# Substitutions in a nanobody against the enamine deaminase RidA

Target, RidA from an unclassified Chloroflexota bacterium: MPDRQLYSTRTKWEFQIGYSRAVRDGEHVRLAGTAGLDDNGAPVPGGAAAQMRRAFEIAERALKEVGARFEDVVMTRIYVKDATDIMDVSVVHGEVFRDIRPATTIVQAGFVDPGILVEIEMEALVRH

Starting nanobody, numbered sequentially along the chain: QVQLQESGGGLVQAGGSLRLSCAASGRLSGVAAVGWFRQAPGKEREFVAAILTIDDKTKYVDSVKGRFTISRDNSKNTVYLEMNSLKPEDTAVYYCGALEYRFRGNRITILGLYWGQGTQVTVSS

Predicted structure:
Amino acid sequence: MPDRQLYSTRTKWEFQIGYSRAVRDGEHVRLAGTAGLDDNGAPVPGGAAAQMRRAFEIAERALKEVGARFEDVVMTRIYVKDATDIMDVSVVHGEVFRDIRPATTIVQAGFVDPGILVEIEMEALVRH
Amino acid sequence: QVQLQESGGGLVQAGGSLRLSCAASGRLSGVAAVGWFRQAPGKEREFVAAILTIDDKTKYVDSVKGRFTISRDNSKNTVYLEMNSLKPEDTAVYYCGALEYRFRGNRITILGLYWGQGTQVTVSS
Repeated sequence: MPDRQLYSTRTKWEFQIGYSRAVRDGEHVRLAGTAGLDDNGAPVPGGAAAQMRRAFEIAERALKEVGARFEDVVMTRIYVKDATDIMDVSVVHGEVFRDIRPATTIVQAGFVDPGILVEIEMEALVRH
Repeated sequence: QVQLQESGGGLVQAGGSLRLSCAASGRLSGVAAVGWFRQAPGKEREFVAAILTIDDKTKYVDSVKGRFTISRDNSKNTVYLEMNSLKPEDTAVYYCGALEYRFRGNRITILGLYWGQGTQVTVSS
């Protein structure tokens, strides 16, 4: 069934603002911006690399819930707070995507929560 | 192409000090983040410290703050890591890395990522 699948972590903001963590529409998957947060919504300790690895854990779960996997990812967008973290987050991105090689954009950006150092968006194309 | 050569590793007792050097040869066409990563056996490569060539801003992993200092000598094209109050947990192969990039506004384009061969640091108790 070529239907729209919505994935939610069931936070109150998702329902109040009307947004989803991930949306699948046919073959196309979009992941909303994902930060490396613990179960209480706080940034994990250990700096930008730890936050990015946590963000990938959350993203992988969201992809799986809509029938996708990292191998299906065609685009990543990395938002990074401080230029001193660019190399570290690029290395972490390579740990997952070295062989997948999505189109990748990196943007230096501020975050409302000052503890967030990195945030990731993804697009995937599921071909079956 | 840019080549990186580390030096200054060795065996040292806990509480001791070492200074690592990373000499670059070749030309970077953009700006860079130059830094140190370390890898203990069976573990992933871990970020230690970085310095930006554009403004000399630095970043450290929390476990080394106050003990390690990264600096550079632009005239010698060399980046240093001064390691003080060394602990057995600091034992690893230390790699110098350089990420060459360009930016336009807030958009960043990676031009290259270069690694040295690594230098062993062993801290005995």

Every structure and effect reported here comes from computer prediction, not measurement.

1. Q: The starting binder, our template, receives G35Y, A98S, L99F and R107K. Its Leu99, in CDR3, rests on target Ile86 and Met87. Its Gly35 (CDR1) and Ala98 only graze Met87, and its Arg107 grazes target Thr105 and Ile106. Is predicted binding up, down or flat?

A: Far down, with no reliable placement on the target. Two aromatic rings may crowd the space around target Met87, but the four substitutions cannot be separated. The template stays.

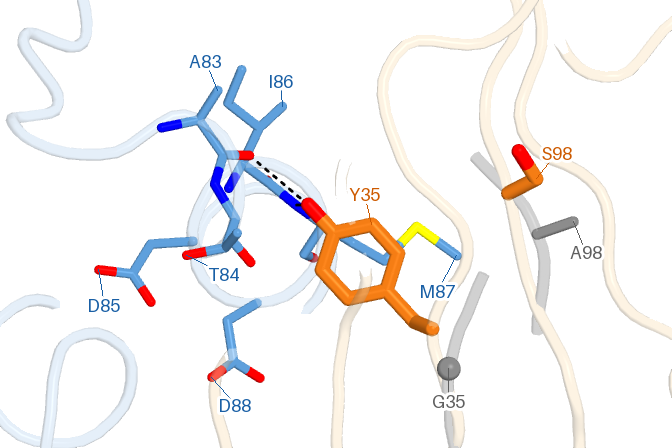
G35Y and A98S beside target residues Ala83 to Asp88, with old side chains gray, new ones orange and target residues blue. Dashes in these pictures mark polar contacts in a single prediction; the text counts only contacts that most of the models share.

2. Q: This mutant carries A33T, G35N, R107N and I110E. Binder Ala33 (CDR1) and Gly35 lightly touch target Met87, Arg107 skims the target's strand, and Ile110 (CDR3) packs against Ile106 in that strand. Is modelled binding weaker or stronger?

A: Much weaker, and the complex is too uncertain to read contacts from. A glutamate facing the hydrocarbon side chain of target Ile106 is one plausible cost, and filling position 35 is another. None is kept.

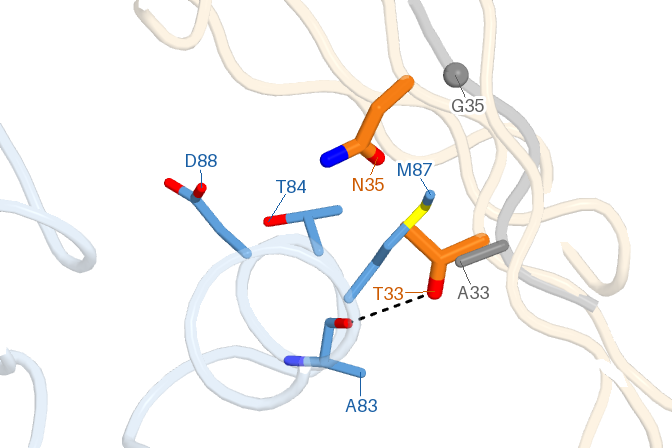
A33T and G35N near target Ala83, Thr84, Met87 and Asp88.

3. Q: Take G35D, T58D, R107Q and I108T. Binder Ile108 (CDR3) packs against target Ile86 and Ile106 and forms a backbone hydrogen bond with the latter. Thr58 (CDR2) brushes target Thr84, while Gly35 and Arg107 make their light contacts. Is the binder expected to become less sticky?

A: Yes, far less, and no convincing pose emerges. Threonine may be too short and polar to span the two target isoleucines, and the new aspartates add charge near an already acidic helix. The template is unchanged.

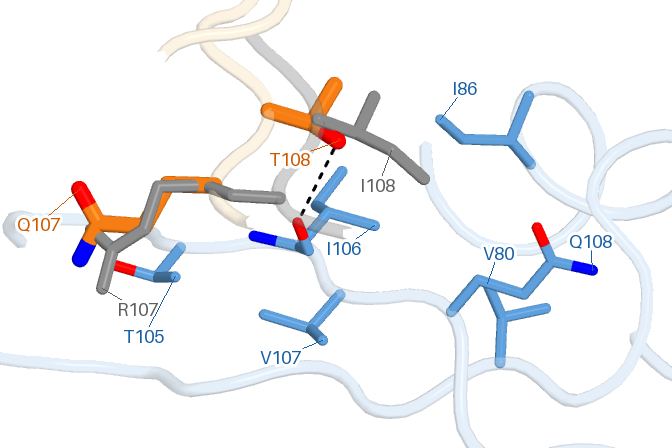
I108T and R107Q with target Val80, Ile86 and Thr105 to Gln108.

4. Q: Next come L52I, T58F, L99K and N106Y. Binder Leu52 (CDR2) lies against target Ala83 and Thr84, Thr58 brushes Thr84, and Leu99 covers Ile86 and Met87. Asn106 (CDR3) packs on target Val107 and Gln108 and hydrogen-bonds to the Gln108 backbone. Does predicted binding go down?

A: Yes, steeply, leaving no dependable pose. Burying a lysine against the hydrophobic Ile86 and Met87 is likely costly, though the other substitutions may share the blame. The mutant is dropped.

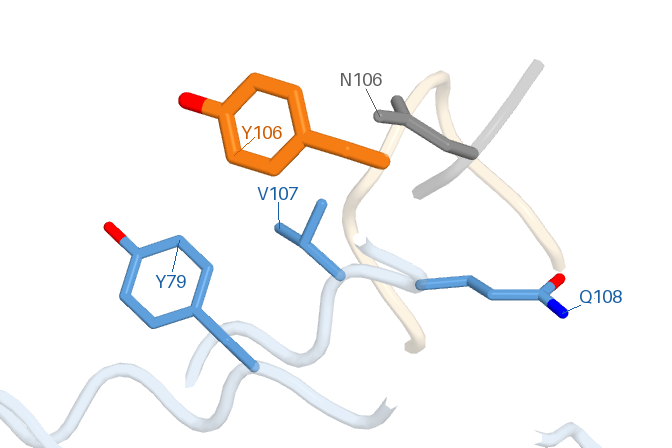
N106Y near target Tyr79, Val107 and Gln108, with the mutant laid onto the template's pose.

5. Q: Binder Ala33 just reaches target Met87, Ile54 (CDR2) has no steady contact, and Arg107 skims target Thr105 and Ile106. Do A33E, I54E and R107I together favour or disfavour modelled binding?

A: They favour it, and this mutant becomes the template. Glu33 packs on target Thr84 and Met87 and hydrogen-bonds to the Met87 backbone. Ile107 packs on target Thr105, while Glu54 makes no steady contact. Elsewhere, binder Lys57 gains a salt bridge to target Asp82 and packing on Thr84, and binder Phe103 replaces Asn106 in packing against target Gln108. Glutamate's reach and isoleucine's liking for strands may both help, but neither is tested alone.

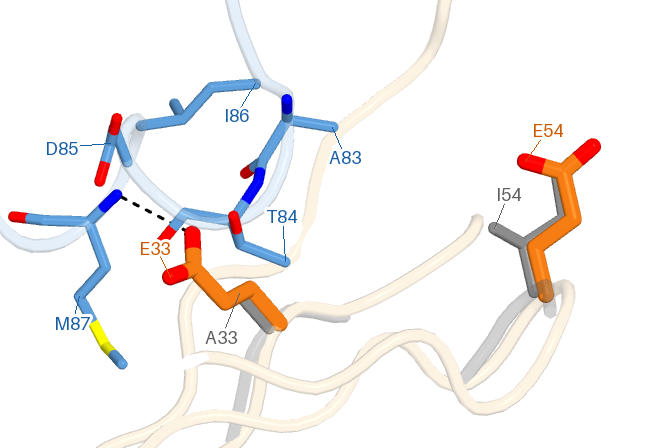
A33E and I54E beside target Ala83 to Met87.

6. Q: Binder Lys57, in CDR2, now pairs with target Asp82 and leans on Thr84. Is the target predicted to be held less tightly after K57L?

A: No, about equally tightly. Leu57 keeps the Thr84 contact, and binder Lys59 picks up a salt bridge to Asp82, which may make up for the one lost. The template retains Lys57.

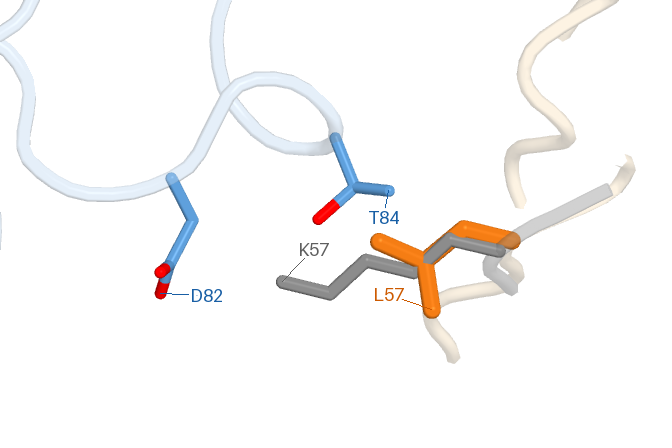
K57L with target Asp82 and Thr84.

7. Q: Binder Thr58 brushes target Thr84, Phe103 (CDR3) rests on target Gln108, and Ile108 contacts target Ile86, Ile106 and Gln108. Is computed binding up, down or flat after T58V, F103Y and I108T?

A: Down, so the template stays. Val58 still only brushes Thr84, and Tyr103 has no steady contact. Thr108 keeps the backbone hydrogen bond and packing with target Ile106 but loses Ile86 and Gln108. This suggests that a large hydrophobic side chain at 108 helps join the target's helix and strand, although the loss at 103 may count too.

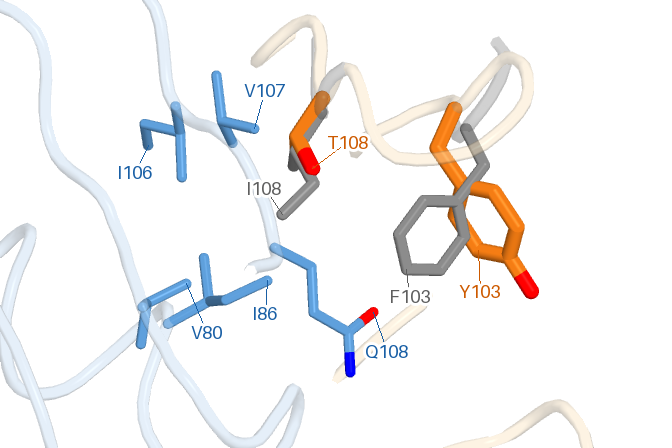
I108T and F103Y with target Val80, Ile86, Ile106, Val107 and Gln108.

8. Q: I107F, I110G and L113W all fall in CDR3, where Ile107 packs on target Thr105, Ile110 on target Ile106 and Leu113 on target Met87. Is predicted binding weaker or stronger?

A: Far weaker, with no trustworthy pose. Glycine removes a packing side chain and loosens the loop, while the two aromatics may be too bulky for their sites. All three are discarded.

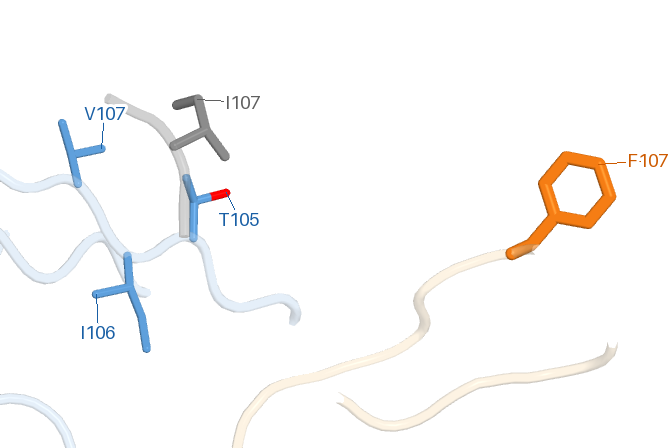
I107F near target Thr105, Ile106 and Val107, with the mutant laid onto the template's pose.

9. Q: Consider L99Q, F103Y, N106G and I107L. Binder Leu99 covers target Ile86 and Met87, Phe103 rests on target Gln108, Asn106 pairs with the Gln108 backbone, and Ile107 packs on target Thr105. Is the binder predicted to become less sticky?

A: Yes, less sticky, and the template stands. Gln99 still packs on Met87 and hydrogen-bonds to its backbone and to target Ser90, but loses Ile86. Gly106 preserves the backbone pairing, while Tyr103 and Leu107 make only glancing contacts. The new hydrogen bonds apparently do not repay the lost packing.

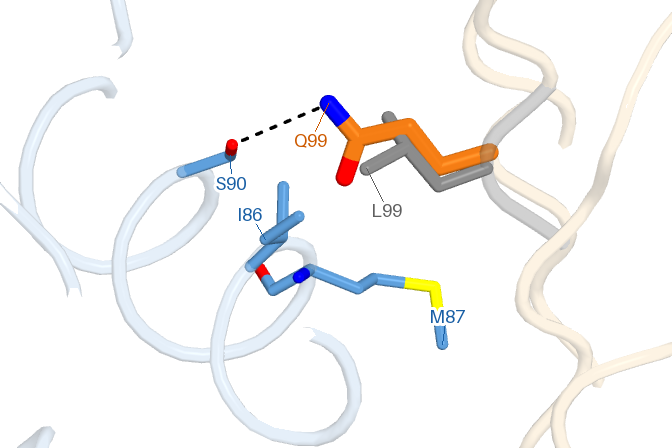
L99Q with target Ile86, Met87 and Ser90.

10. Q: Binder Gly35 has no side chain and only grazes target Met87. Does predicted binding go down with G35D alone?

A: Yes, it goes down, and Gly35 is kept. Asp35 packs against Met87, as does the binder's framework Trp115, while framework Phe37 loses its contact with target Val91. A carboxylate beside methionine, and near target Asp88, probably costs more than the added contact returns.

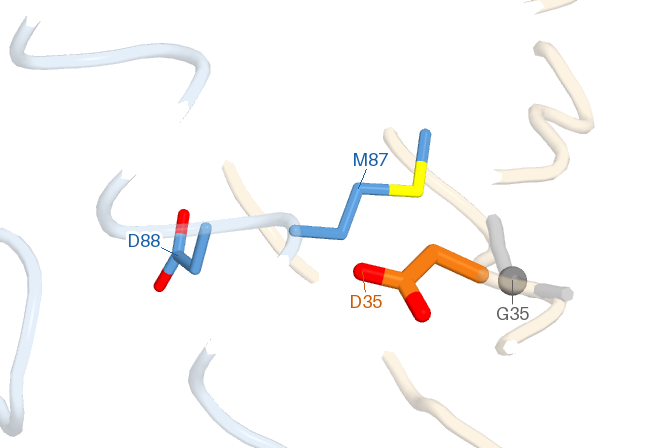
G35D with target Met87 and Asp88.

11. Q: Binder Val31, in CDR1, has no steady contact with the target. Does V31I favour or disfavour computed binding?

A: It favours binding, and Ile31 enters the template. Ile31 makes no steady contact either, and binder Phe103 loses its packing on target Gln108. The contacts do not explain the gain, which might come from a change in loop shape.

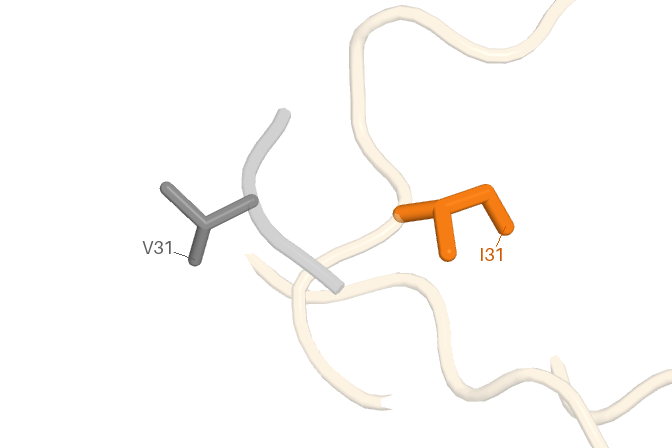
V31I, with the earlier binder laid onto the mutant's pose and no target residue close enough to draw.

12. Q: Binder Gly35 grazes target Met87, Ala50 (CDR2) grazes target Thr84, Asn106 pairs with the backbone of target Gln108, and Ile107 now skims target Thr105 to Val107. Is the target expected to be bound less tightly after G35V, A50S, N106L and I107D?

A: Yes, far less tightly, and the binder finds no reliable position. Aspartate is a poor strand former and may upset the neighbouring backbone pairing, while Val35 may crowd Met87. The template is retained.

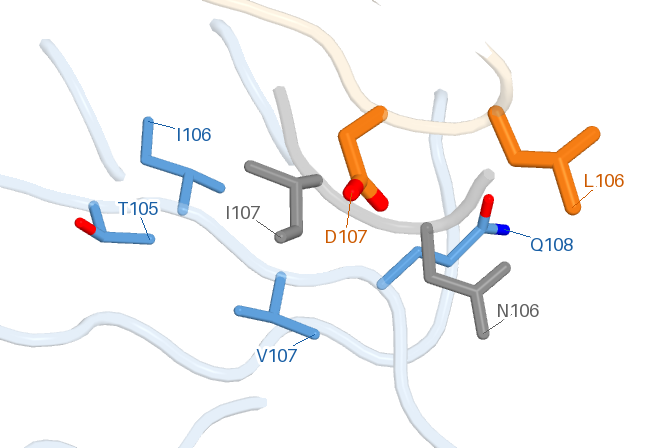
I107D and N106L near target Thr105 to Gln108, with the mutant laid onto the template's pose.

13. Q: Binder Leu52 packs on target Ala83 and Thr84, and Lys59 (CDR2) touches Thr84 and forms salt bridges with target Asp82 and Asp85. Gly97 (CDR3) grazes target Met87, and Ile110 packs on target Ile106. Is modelled binding up, down or flat after L52F, K59D, G97L and I110N?

A: Far down, so none is adopted. Asp59 loses both salt bridges, Phe52 loses Ala83, and Asn110 has no steady contact. Binder Glu33 also loses its Thr84 packing and its hydrogen bond to Met87. New contacts, including Leu97 on Met87 and binder Leu111 on Ile106, do not compensate. Reversing the charge opposite two aspartates is a likely contributor.

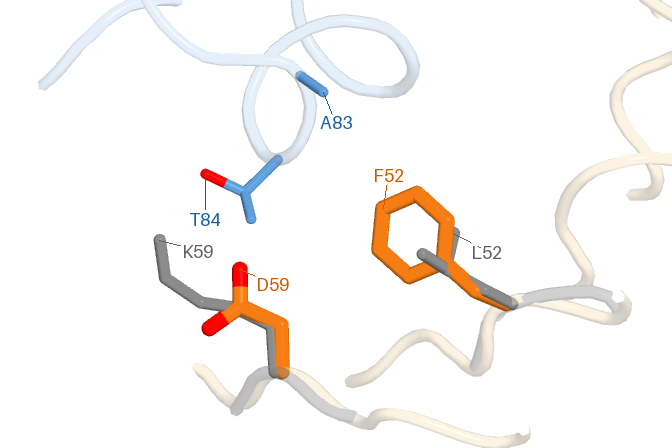
K59D and L52F near target Ala83 and Thr84, with the earlier binder laid onto the mutant's pose.

14. Q: Binder Tyr101, in CDR3, packs against target Ile86. Is predicted binding weaker or stronger with Y101W?

A: Neither. Trp101 keeps Ile86 and also reaches target Ala83, so the site seems to accept either aromatic ring without rewarding the extra contact. Tyr101 stays in the template.

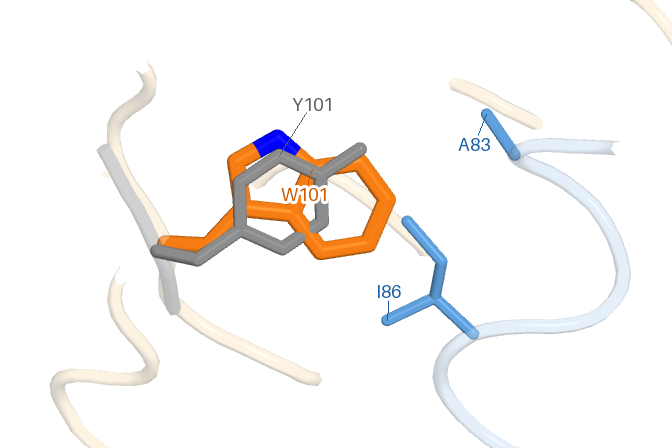
Y101W with target Ala83 and Ile86.

15. Q: Binder Thr58 brushes target Thr84, Lys59 bridges target Asp82 and Asp85, and Ile108 packs on target Ile86, Ile106 and Gln108. Do T58V, K59H and I108M make the binder less sticky in the prediction?

A: Yes, much less, with no credible pose. Histidine is shorter than lysine and mostly uncharged, so it probably cannot keep the salt bridges. Flexible methionine may also fit less well than branched isoleucine. The template stays.

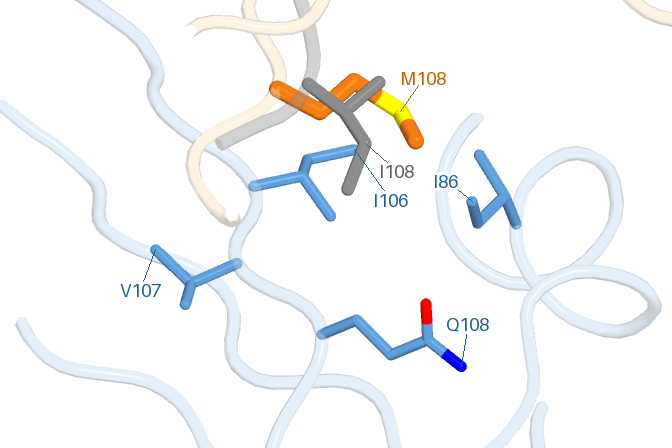
I108M with target Ile86, Ile106, Val107 and Gln108.

16. Q: Binder Thr58 makes only its faint contact with target Thr84. Does computed binding go down after T58N?

A: No, it stays about level, and Thr58 is kept. Asn58 touches Thr84 just as faintly, suggesting that this side chain contributes little, though only this substitution isolates the position.

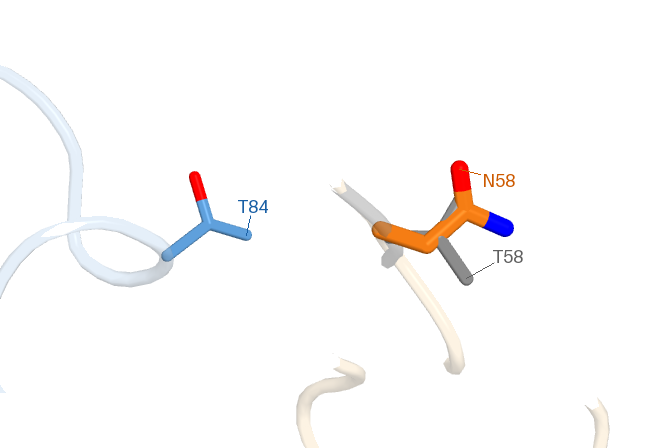
T58N beside target Thr84.

17. Q: Binder Ala32 (CDR1), Asp55 (CDR2) and Phe103 have no steady target contact, and Tyr101 packs on target Ile86. Do A32G, D55N, Y101W and F103R favour or disfavour predicted binding?

A: They favour it, and all four are carried forward. Arg103 hydrogen-bonds to target Gln108, binder Asn106 regains its packing there, and Trp101 rests on Ile86. Gly32 and Asn55 make no steady contact. Since Y101W alone is neutral, the gain probably needs at least one of the others. The long, polar arginine is a plausible source, but it is not isolated.

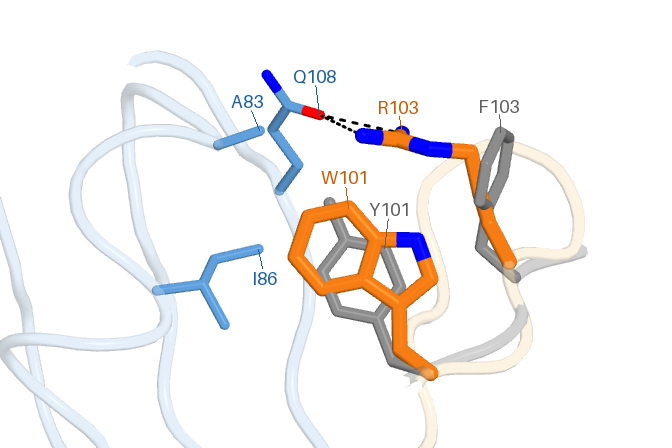
Y101W and F103R with target Ala83, Ile86 and Gln108.

The best design carries V31I, A32G, A33E, I54E, D55N, Y101W, F103R and R107I. It is predicted to bind far better than the starting nanobody, with a confidently modelled interface.

Final sequence: QVQLQESGGGLVQAGGSLRLSCAASGRLSGIGEVGWFRQAPGKEREFVAAILTENDKTKYVDSVKGRFTISRDNSKNTVYLEMNSLKPEDTAVYYCGALEWRRRGNIITILGLYWGQGTQVTVSS

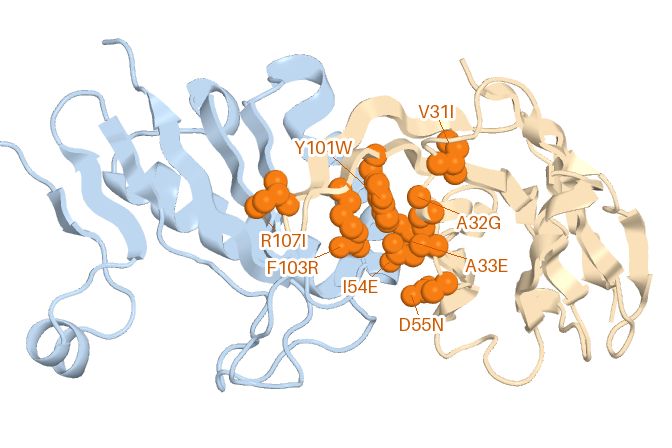
The whole final complex, with the target pale blue, the binder pale orange and side chains that differ from the start as orange spheres.

The predictions favour a binder that covers both the target's helical patch around Ile86 and Met87 and its strand from Thr105 to Gln108. On the helical patch they favour hydrophobic packing: binder Leu99 and Leu113 on Met87, Leu99 and an aromatic residue at 101 on Ile86, Leu52 on Ala83 and Thr84, and framework Phe37 and Trp115 on Val91. Binder Glu33 adds a hydrogen bond to the Met87 backbone.

Along the strand, they favour backbone pairing through binder positions 106 and 108, isoleucines at 107, 108 and 110, and possibly a long hydrogen-bond donor at 103 facing target Gln108. Target Asp82 and Asp85 appear to want positive charge nearby, with binder Lys59 worth keeping and Lys57 replaceable by leucine.

The predictions discourage replacing Gly35, putting polar or charged residues at 99, 108 or 110, and removing the positive charge at 59. Of these, only G35D is tested alone, so the rest are inferences from combined substitutions. Positions away from the contact surface also deserve attention, as V31I shows.